User: A methionine on a helix of the target, a phage head-closure protein, lies among the aromatic side chains of a nanobody. I want to understand this site.

The target is: MEVFKATKKPVTIEAIRFVETSRTQRKFGVSIEHNGMEVARFIGKPTRFPTVPDGTPQGKIVAVIETLEGDMHAELGDYIIKGVQGEFYPCKPEIFNATYNIHE

The starting nanobody is: QVKLEESGGGLVQAGGSLRLSCAASGSVSSINFMGWFRQAPGKEREFVADISIPGGSKYYADSVKGRFTIYRDNYKNTVYLQMNSLKPEDTAVYYCNAYVSREGKFYWGQGTQVTVSS

Modelled complex:
Amino acid sequence: MEVFKATKKPVTIEAIRFVETSRTQRKFGVSIEHNGMEVARFIGKPTRFPTVPDGTPQGKIVAVIETLEGDMHAELGDYIIKGVQGEFYPCKPEIFNATYNIHE
Amino acid sequence: QVKLEESGGGLVQAGGSLRLSCAASGSVSSINFMGWFRQAPGKEREFVADISIPGGSKYYADSVKGRFTIYRDNYKNTVYLQMNSLKPEDTAVYYCNAYVSREGKFYWGQGTQVTVSS
């Protein structure tokens, strides 16, 4: 059995970027809003956006993508990809930009 | 806090129509979207339609486009889902929801059953 070369067939996926949409300065902090409704529409099911610990007093906002293997988290700025099997997973923007061309 | 009350579910033959209603009360000025998800037996809850508040922009799942229409009564904090050309696969519990962008949260009604017989 010899080593051989292969090139992966191209596929087109759908994605949405999870982003901050507005920021309101408050007396004791910053209130951040995001495109969570658009993310939930894309995933097609209820999606939670908790603040999780990240070593700072504020924490970070994530989108929780529930799977049979456990929860996955998308951070603000990450892409959420619908794979060819209909599965959803997060992708860092640097990796997304390196691996996909956006159509339109 | 937002409270939601659905009505209008029932049994209908395939090809028929139903209109669902959802009335919001409580902190209604904080609501940015109102709409519907549904849950068929043995399946996860899925998006159906919503409408932005204010602005009135409407959004639909592909499976219901052209058959369902969402609209609201600006004076009563009430959203309607007109469901036409119903199919057996539309059978589900339909949950009204309100999305409050400042909280990043959905509020849910208790659900209303829609059953479409073949």
């Amino acid at each position: 059995m010899e080593v051989f070369k292969a090139t992966k067939k191209p596929v087109t996926i759908e994605a949405i970027r999870f982003v901050e949409t507005s920021r309101t300065q408050r007396k004791f902090g910053v209130s951040i809003e995001h495109n969570g409704m658009e993310v939930a529409r894309f995933i097609g099911k209820p999606t939670r956006f908790p603040t999780v610990p990240d070593g700072t007093p504020q924490g970070k906002i994530v989108a929780v993508i529930e799977t049979l293997e456990g929860d996955m988290h998308a951070e603000l700025g990450d892409y959420i990809i619908k794979g060819v099997q209909g599965e959803f997973y997060p992708c860092k923007p640097e990796i997304f930009n390196a691996t996909y061309n956006i159509h339109e | 806090q937002v409270k939601l009350e659905e009505s209008g579910g029932g049994l209908v033959q395939a090809g028929g129509s139903l209109r669902l209603s959802c009335a919001a009360s409580g902190s209604v000025s904080s609501i940015n979207f109102m709409g519907w998800f549904r849950q068929a037996p043995g399946k996860e809850r899925e998006f159906v339609a919503d409408i932005s508040i204010p602005g009135g922009s409407k959004y639909y799942a592909d499976s219901v486009k052209g058959r369902f229409t969402i609209y609201r009564d600006n004076y009563k904090n009430t959203v309607y889902l007109q469901m036409n050309s119903l199919k057996p696969e539309d059978t589900a519990v339909y949950y009204c929801n309100a999305y409050v962008s400042r909280e990043g949260k959905f509020y849910w009604g208790q659900g209303t059953q829609v059953t479409v017989s073949s």

Advisor: None of these binders has been made or tested; structures and outcomes alike are predictions. Numbering is sequential along each chain, with no antibody scheme.

That methionine is M37, touched by binder F33 in CDR1 and by Y99 and F106 in CDR3. On the same helix, target R41 forms a salt bridge with D50 and packs against Y59, both in CDR2. The nanobody's framework covers the target loop from G44 to P46. Each trial mutates the template, meaning the best design so far.

User: Would the binder mutations S30R, I53V, S57Y and F106N tighten or loosen the grip?

Advisor: Loosen it greatly, the prediction says, leaving no reliable pose. Only F106 has steady contacts beforehand, with target M37 and A40. Asparagine may cover that nonpolar patch poorly, though the other mutations could contribute.

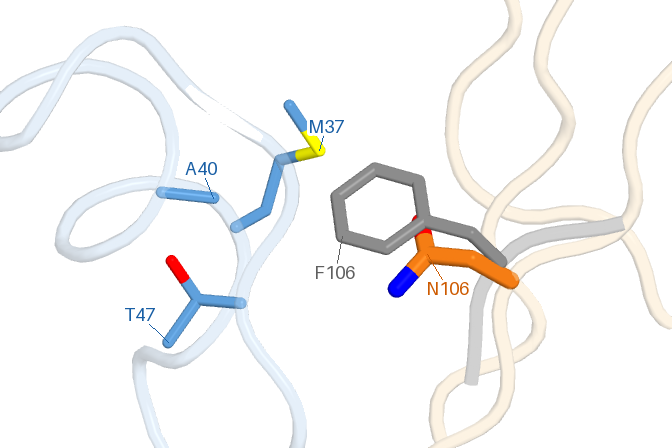
F106N overlaid on the template's pose near target M37, A40 and T47, with the old side chain gray, the new orange and target residues blue. Here and below, any dashes link polar atoms that lie close in one sampled model; the text counts only contacts that most of the models share.

User: Would you expect V28T, M34I, S57D and F106H to loosen the hold?

Advisor: Yes, the predicted hold is far weaker, with no dependable placement. Histidine keeps a ring where F106 meets target M37 and A40. The other positions lack steady contacts but could shape CDR1 and CDR2, so the cause is unclear.

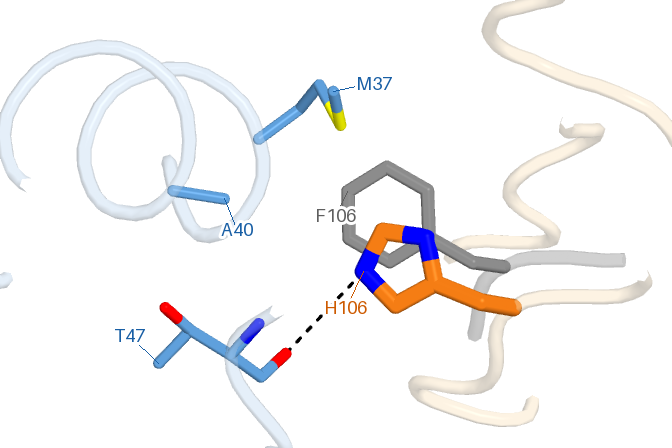
F106H beside target M37, A40 and T47.

User: After F33I, Y59D, S101K and R102H, does binding go down?

Advisor: Yes, predicted binding drops steeply and the pose becomes uncertain. The binder gives up rings against target M37 and R41, which may outweigh any relief from moving R102's positive charge away from target R26.

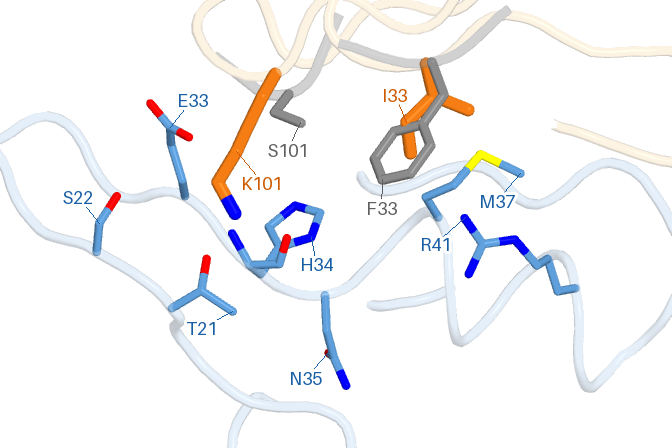
F33I and S101K overlaid on the template's pose near target E33, M37 and R41.

User: Is binding preserved with Y59F and F106Y?

Advisor: No, it is predicted to fall sharply, with no trustworthy pose. One hydroxyl disappears beside target R41, and another appears beside M37 and A40. The new one may fit that patch badly, but this trial cannot separate them.

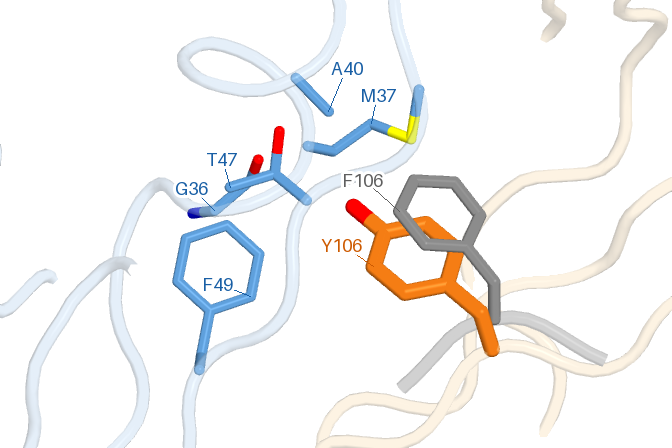
F106Y overlaid on the template's pose near target M37, A40 and T47.

User: Do F33S, Y99K, R102K and F106Y sacrifice binding strength?

Advisor: Yes, much of the predicted strength, along with any settled pose. All the rings on target M37 change. Serine is tiny and lysine brings charge to a nonpolar surface, so the methionine plausibly loses its cover.

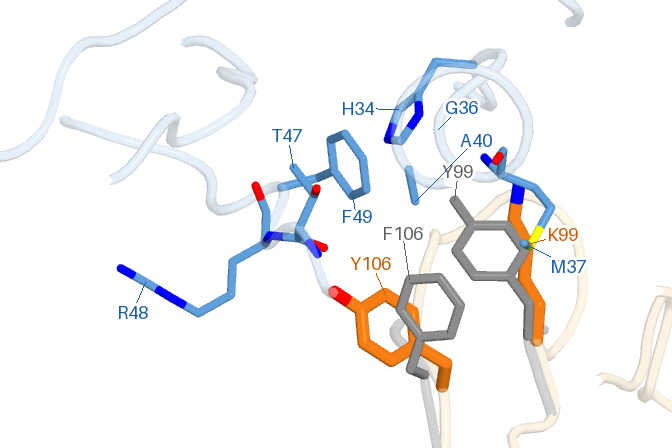
F106Y and Y99K overlaid on the template's pose near target G36, M37 and A40.

User: How do G104F and F106W look for binding?

Advisor: Very poor in the prediction, which cannot place the binder confidently. Binder G104 only grazes target H34 and F49, while F106 rests on M37 and A40. Larger side chains may crowd this area, and replacing glycine could strain CDR3.

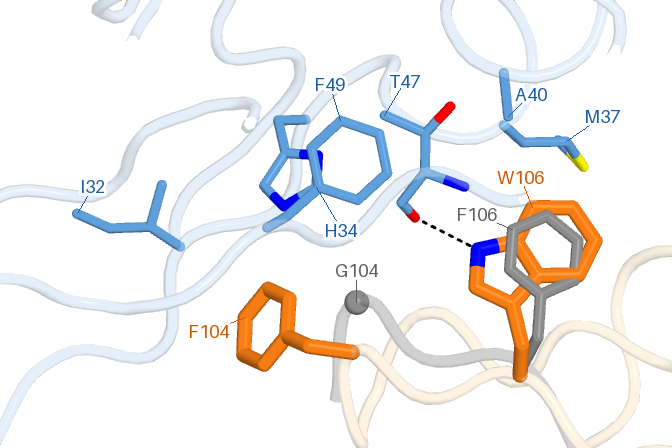
F106W and G104F beside target H34, M37, A40 and F49.

User: Would D50K, Y99F, S101D and R102N tighten or loosen the grip?

Advisor: The modelled grip is far looser and the pose unresolved. D50K turns the partner of target R41 positive, and S101D puts an acid near target E33. Either repulsion could be responsible.

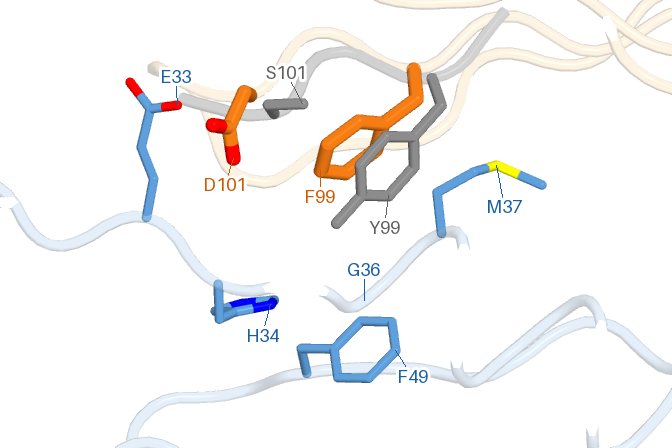
S101D and Y99F overlaid on the template's pose near target E33, G36 and M37.

User: Would you expect F33S, S101L, R102K and F106H to weaken the hold?

Advisor: Yes, severely by prediction, and no clear pose emerges. Serine cannot replace binder F33's broad contact with target M37, and leucine adds bulk near target E33. Both are suspects, though neither is isolated.

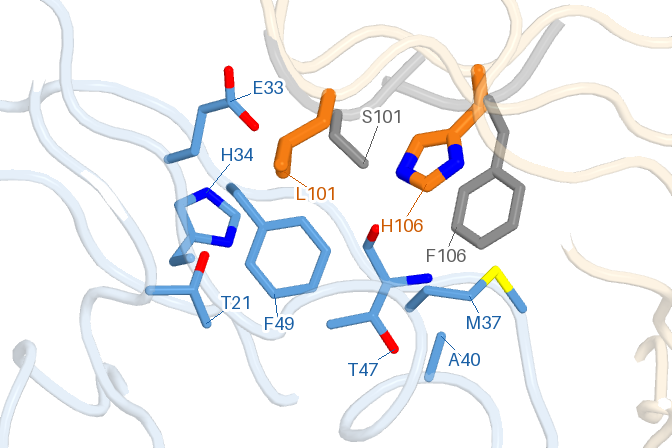
F106H and S101L overlaid on the template's pose near target E33, M37 and A40.

User: Does binding go down after D50N and Y59F?

Advisor: Yes, computed binding falls a long way, with no convincing pose. Both positions face target R41. Phenylalanine keeps a ring for packing, whereas asparagine lacks the charge for a salt bridge, making D50N the likelier cause.

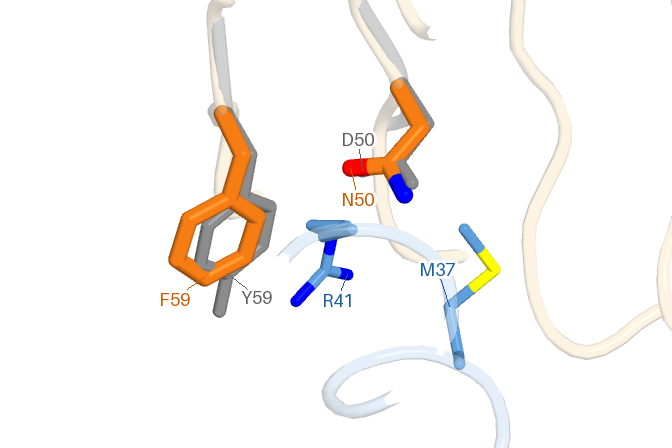
Y59F and D50N overlaid on the template's pose near target M37 and R41.

User: Is binding preserved with F33I, Y99I, R102E and F106I?

Advisor: No, expected binding is greatly reduced and the placement unreliable. Isoleucines replace the rings around target M37, hinting that hydrophobicity alone is insufficient. R102E confounds this, since it could attract target R26 but repel E33.

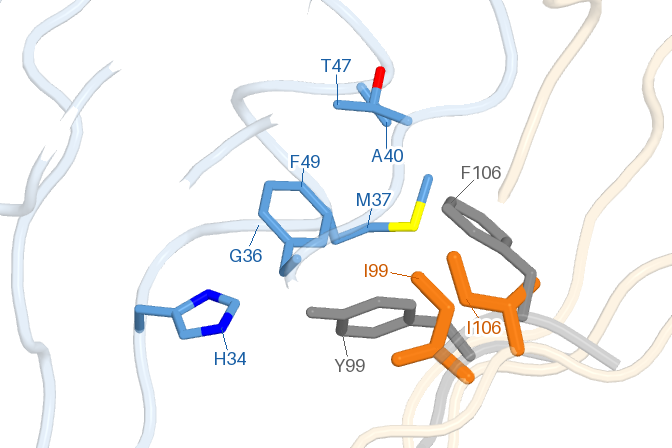
F106I and Y99I overlaid on the template's pose near target G36, M37 and A40.

User: Do Y59S and R102M sacrifice strength?

Advisor: Yes, the predicted loss is large, and the pose is in doubt. R102M removes a like charge near target R26, which seems harmless. Suspicion falls more on Y59S, which takes away the ring against target R41.

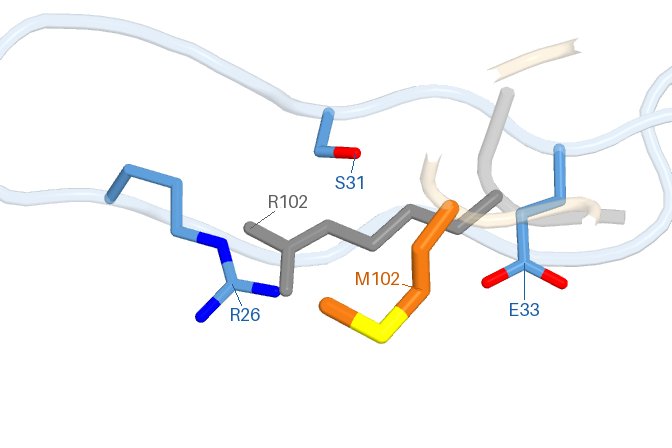
R102M overlaid on the template's pose near target R26, S31 and E33.

User: How do D50E, Y59V, R102F and G104V look?

Advisor: Predicted binding deteriorates badly, without a credible pose. Glutamate keeps the charge facing target R41 but may be too long, while valine removes the neighboring ring. The bulkier replacement for binder G104 could also disturb CDR3.

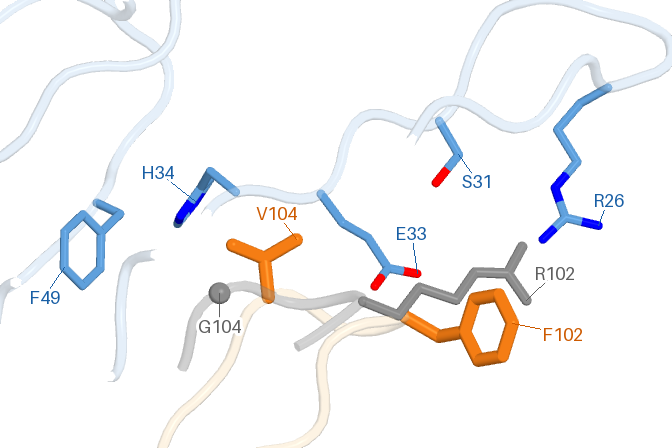
G104V and R102F overlaid on the template's pose near target R26, E33, H34 and F49.

User: Would D50Y, Y59F, R102K and F106L tighten or loosen the grip?

Advisor: Loosen it drastically, as modelled, with no firm placement. Tyrosine cannot form D50's salt bridge to target R41, and leucine removes a ring from M37 and A40. Either might explain it.

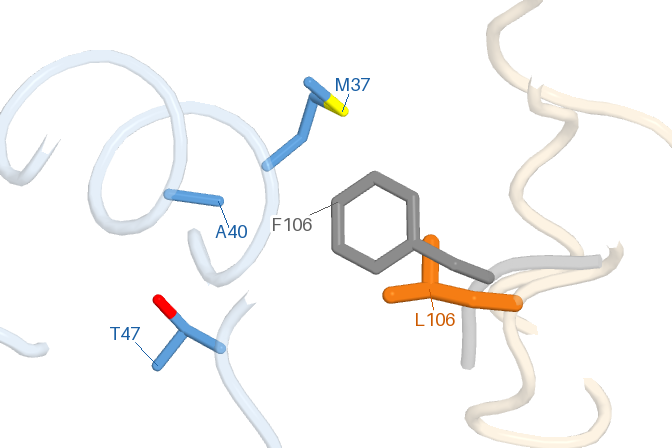
F106L overlaid on the template's pose near target M37, A40 and T47.

User: Would you expect P54F, S57G, K105R and F106H to loosen the hold?

Advisor: Yes, the computed hold is much weaker, and the binder adopts a different pose. Its F54 lies on target E20, T21 and S22, while G57 still has no steady contact. H106 leaves M37 and A40 for target I102 and E104, making a backbone hydrogen bond to that glutamate, which binder R105 also brushes. These contacts evidently do not compensate for the original fit.

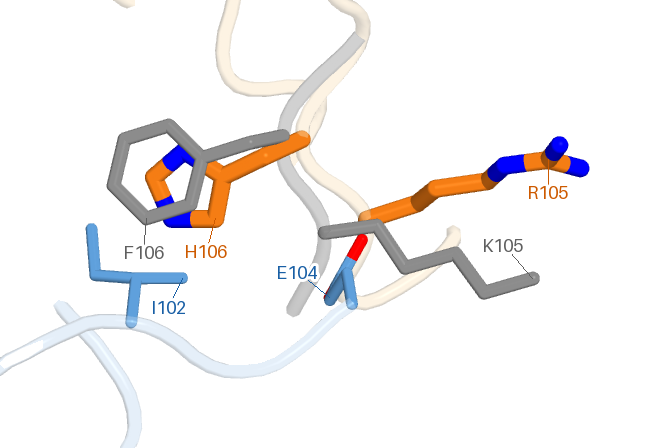
F106H and K105R near target I102 and E104, with the old binder overlaid on the new pose.

User: After Y99W and R102I, does binding go down?

Advisor: No, predicted binding goes up instead. Tryptophan keeps the tyrosine's contacts with target G36 and M37 and also reaches H34 and F49, so its larger ring seems to fill this surface better. Isoleucine removes the like charge near target R26 and packs against E33. Elsewhere, binder S101 gains a hydrogen bond to target E33, and D50 now touches M37. The mutations share the credit, and both enter the template.

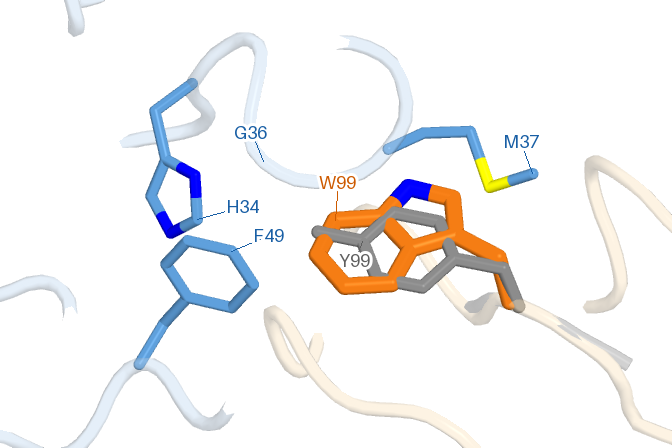
Y99W beside target H34, G36, M37 and F49.

User: Is binding preserved when this template takes Y59D and I102Y?

Advisor: No, it is predicted to be much lower, with an uncertain pose. Aspartate might attract target R41, but it offers no ring and adds negative charge near binder D50. Tyrosine may also fit less well than isoleucine against target E33.

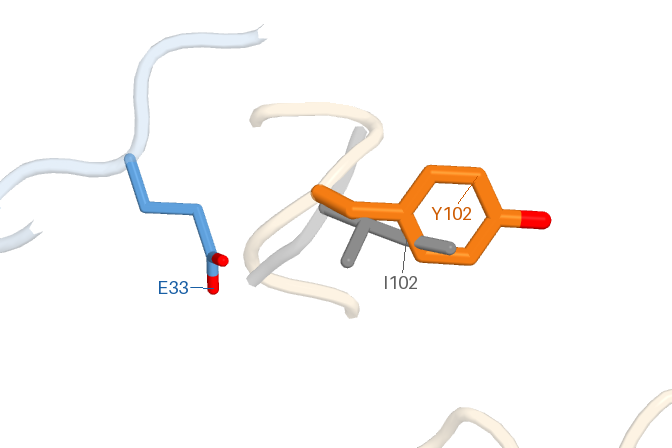
I102Y overlaid on the template's pose near target E33.

User: Do Y59L, W99Y, S101R and F106Y sacrifice strength?

Advisor: Yes, heavily in the prediction, and no pose is secure. W99Y undoes the larger ring that reaches target H34 and F49, Y59L removes the ring on R41, and S101R replaces the serine bonded to E33. Several losses may add up.

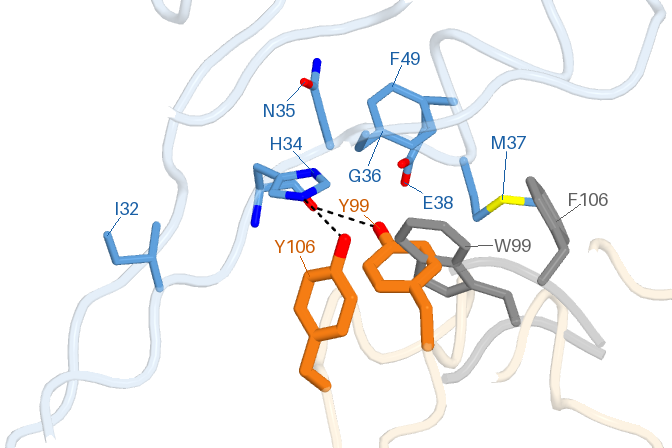
W99Y and F106Y beside target H34, G36, M37 and F49.

User: How do F33E and S101Y look for binding?

Advisor: Poor; modelled binding deteriorates greatly and the placement is doubtful. F33E puts a charge against nonpolar target M37. Tyrosine is probably too long to reproduce S101's hydrogen bond to target E33.

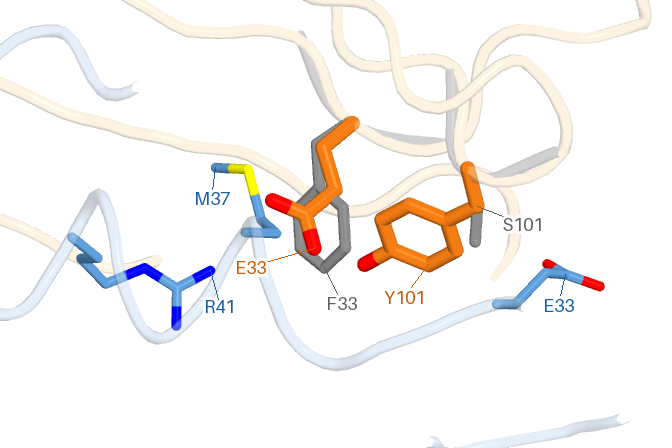
S101Y and F33E overlaid on the template's pose near target E33, M37 and R41.

User: Would P54V, Y59F, I102R and F106H tighten or loosen the grip?

Advisor: Tighten it, according to the prediction, so all are carried forward. Binder F59 still packs on target R41, and H106 keeps M37 while trading A40 for P46. Binder F37 and F47 now also touch target M37, and binder F33 reaches R41. V54, like the proline, makes no steady contact.

There are costs. R102 is again near the positive target R26, the hydrogen bond from S101 to target E33 disappears, and D50 leaves M37. Fuller packing around the helix may outweigh these, but no single mutation can be credited. Y59F and F106H also occur in much weaker variants, so their effects seem to depend on the accompanying residues.

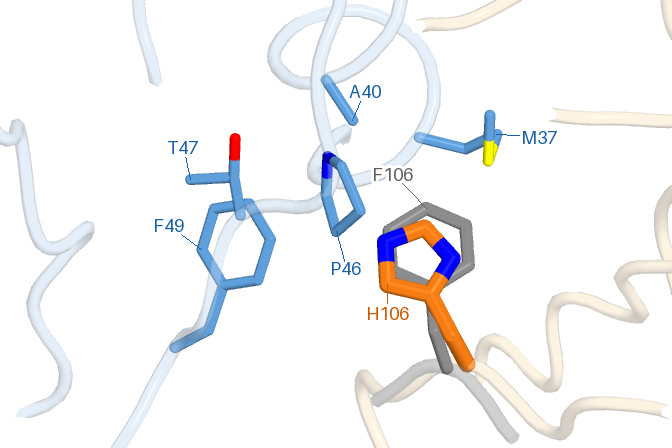
F106H beside target M37, A40, P46, T47 and F49.

User: Which design is best overall?

Advisor: That variant, which differs from the start by P54V, Y59F, Y99W and F106H and has a confidently predicted interface.

Its sequence is: QVKLEESGGGLVQAGGSLRLSCAASGSVSSINFMGWFRQAPGKEREFVADISIVGGSKFYADSVKGRFTIYRDNYKNTVYLQMNSLKPEDTAVYYCNAWVSREGKHYWGQGTQVTVSS

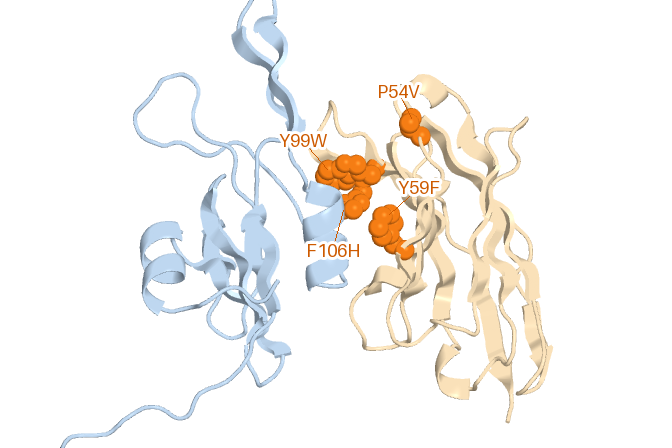
The whole final complex, with the target pale blue, the binder pale orange and side chains that differ from the start as orange spheres.

User: What does this target want from a binder?

Advisor: The predictions favor rings around target M37: binder F33, F37 and F47, with phenylalanine or histidine at 106. Both improved designs have tryptophan at 99, which also reaches target H34 and F49.

For target R41, they favor aspartate at binder 50 and tyrosine or phenylalanine at 59. The framework, never mutated here, holds the adjoining loop. Binder F47 makes a backbone hydrogen bond with target G44, binder E44 forms a salt bridge with target K45, and binder F37, R45 and W108 pack on target P46.

Binder 102 accommodates arginine or isoleucine, so removing the like charge near target R26 is not essential. The predictions disfavor variants that replace D50, lose the rings at binder 33, 59 or 99, enlarge S101 or G104, or put tyrosine or tryptophan at 106. Since every trial combines mutations, these are patterns rather than isolated effects.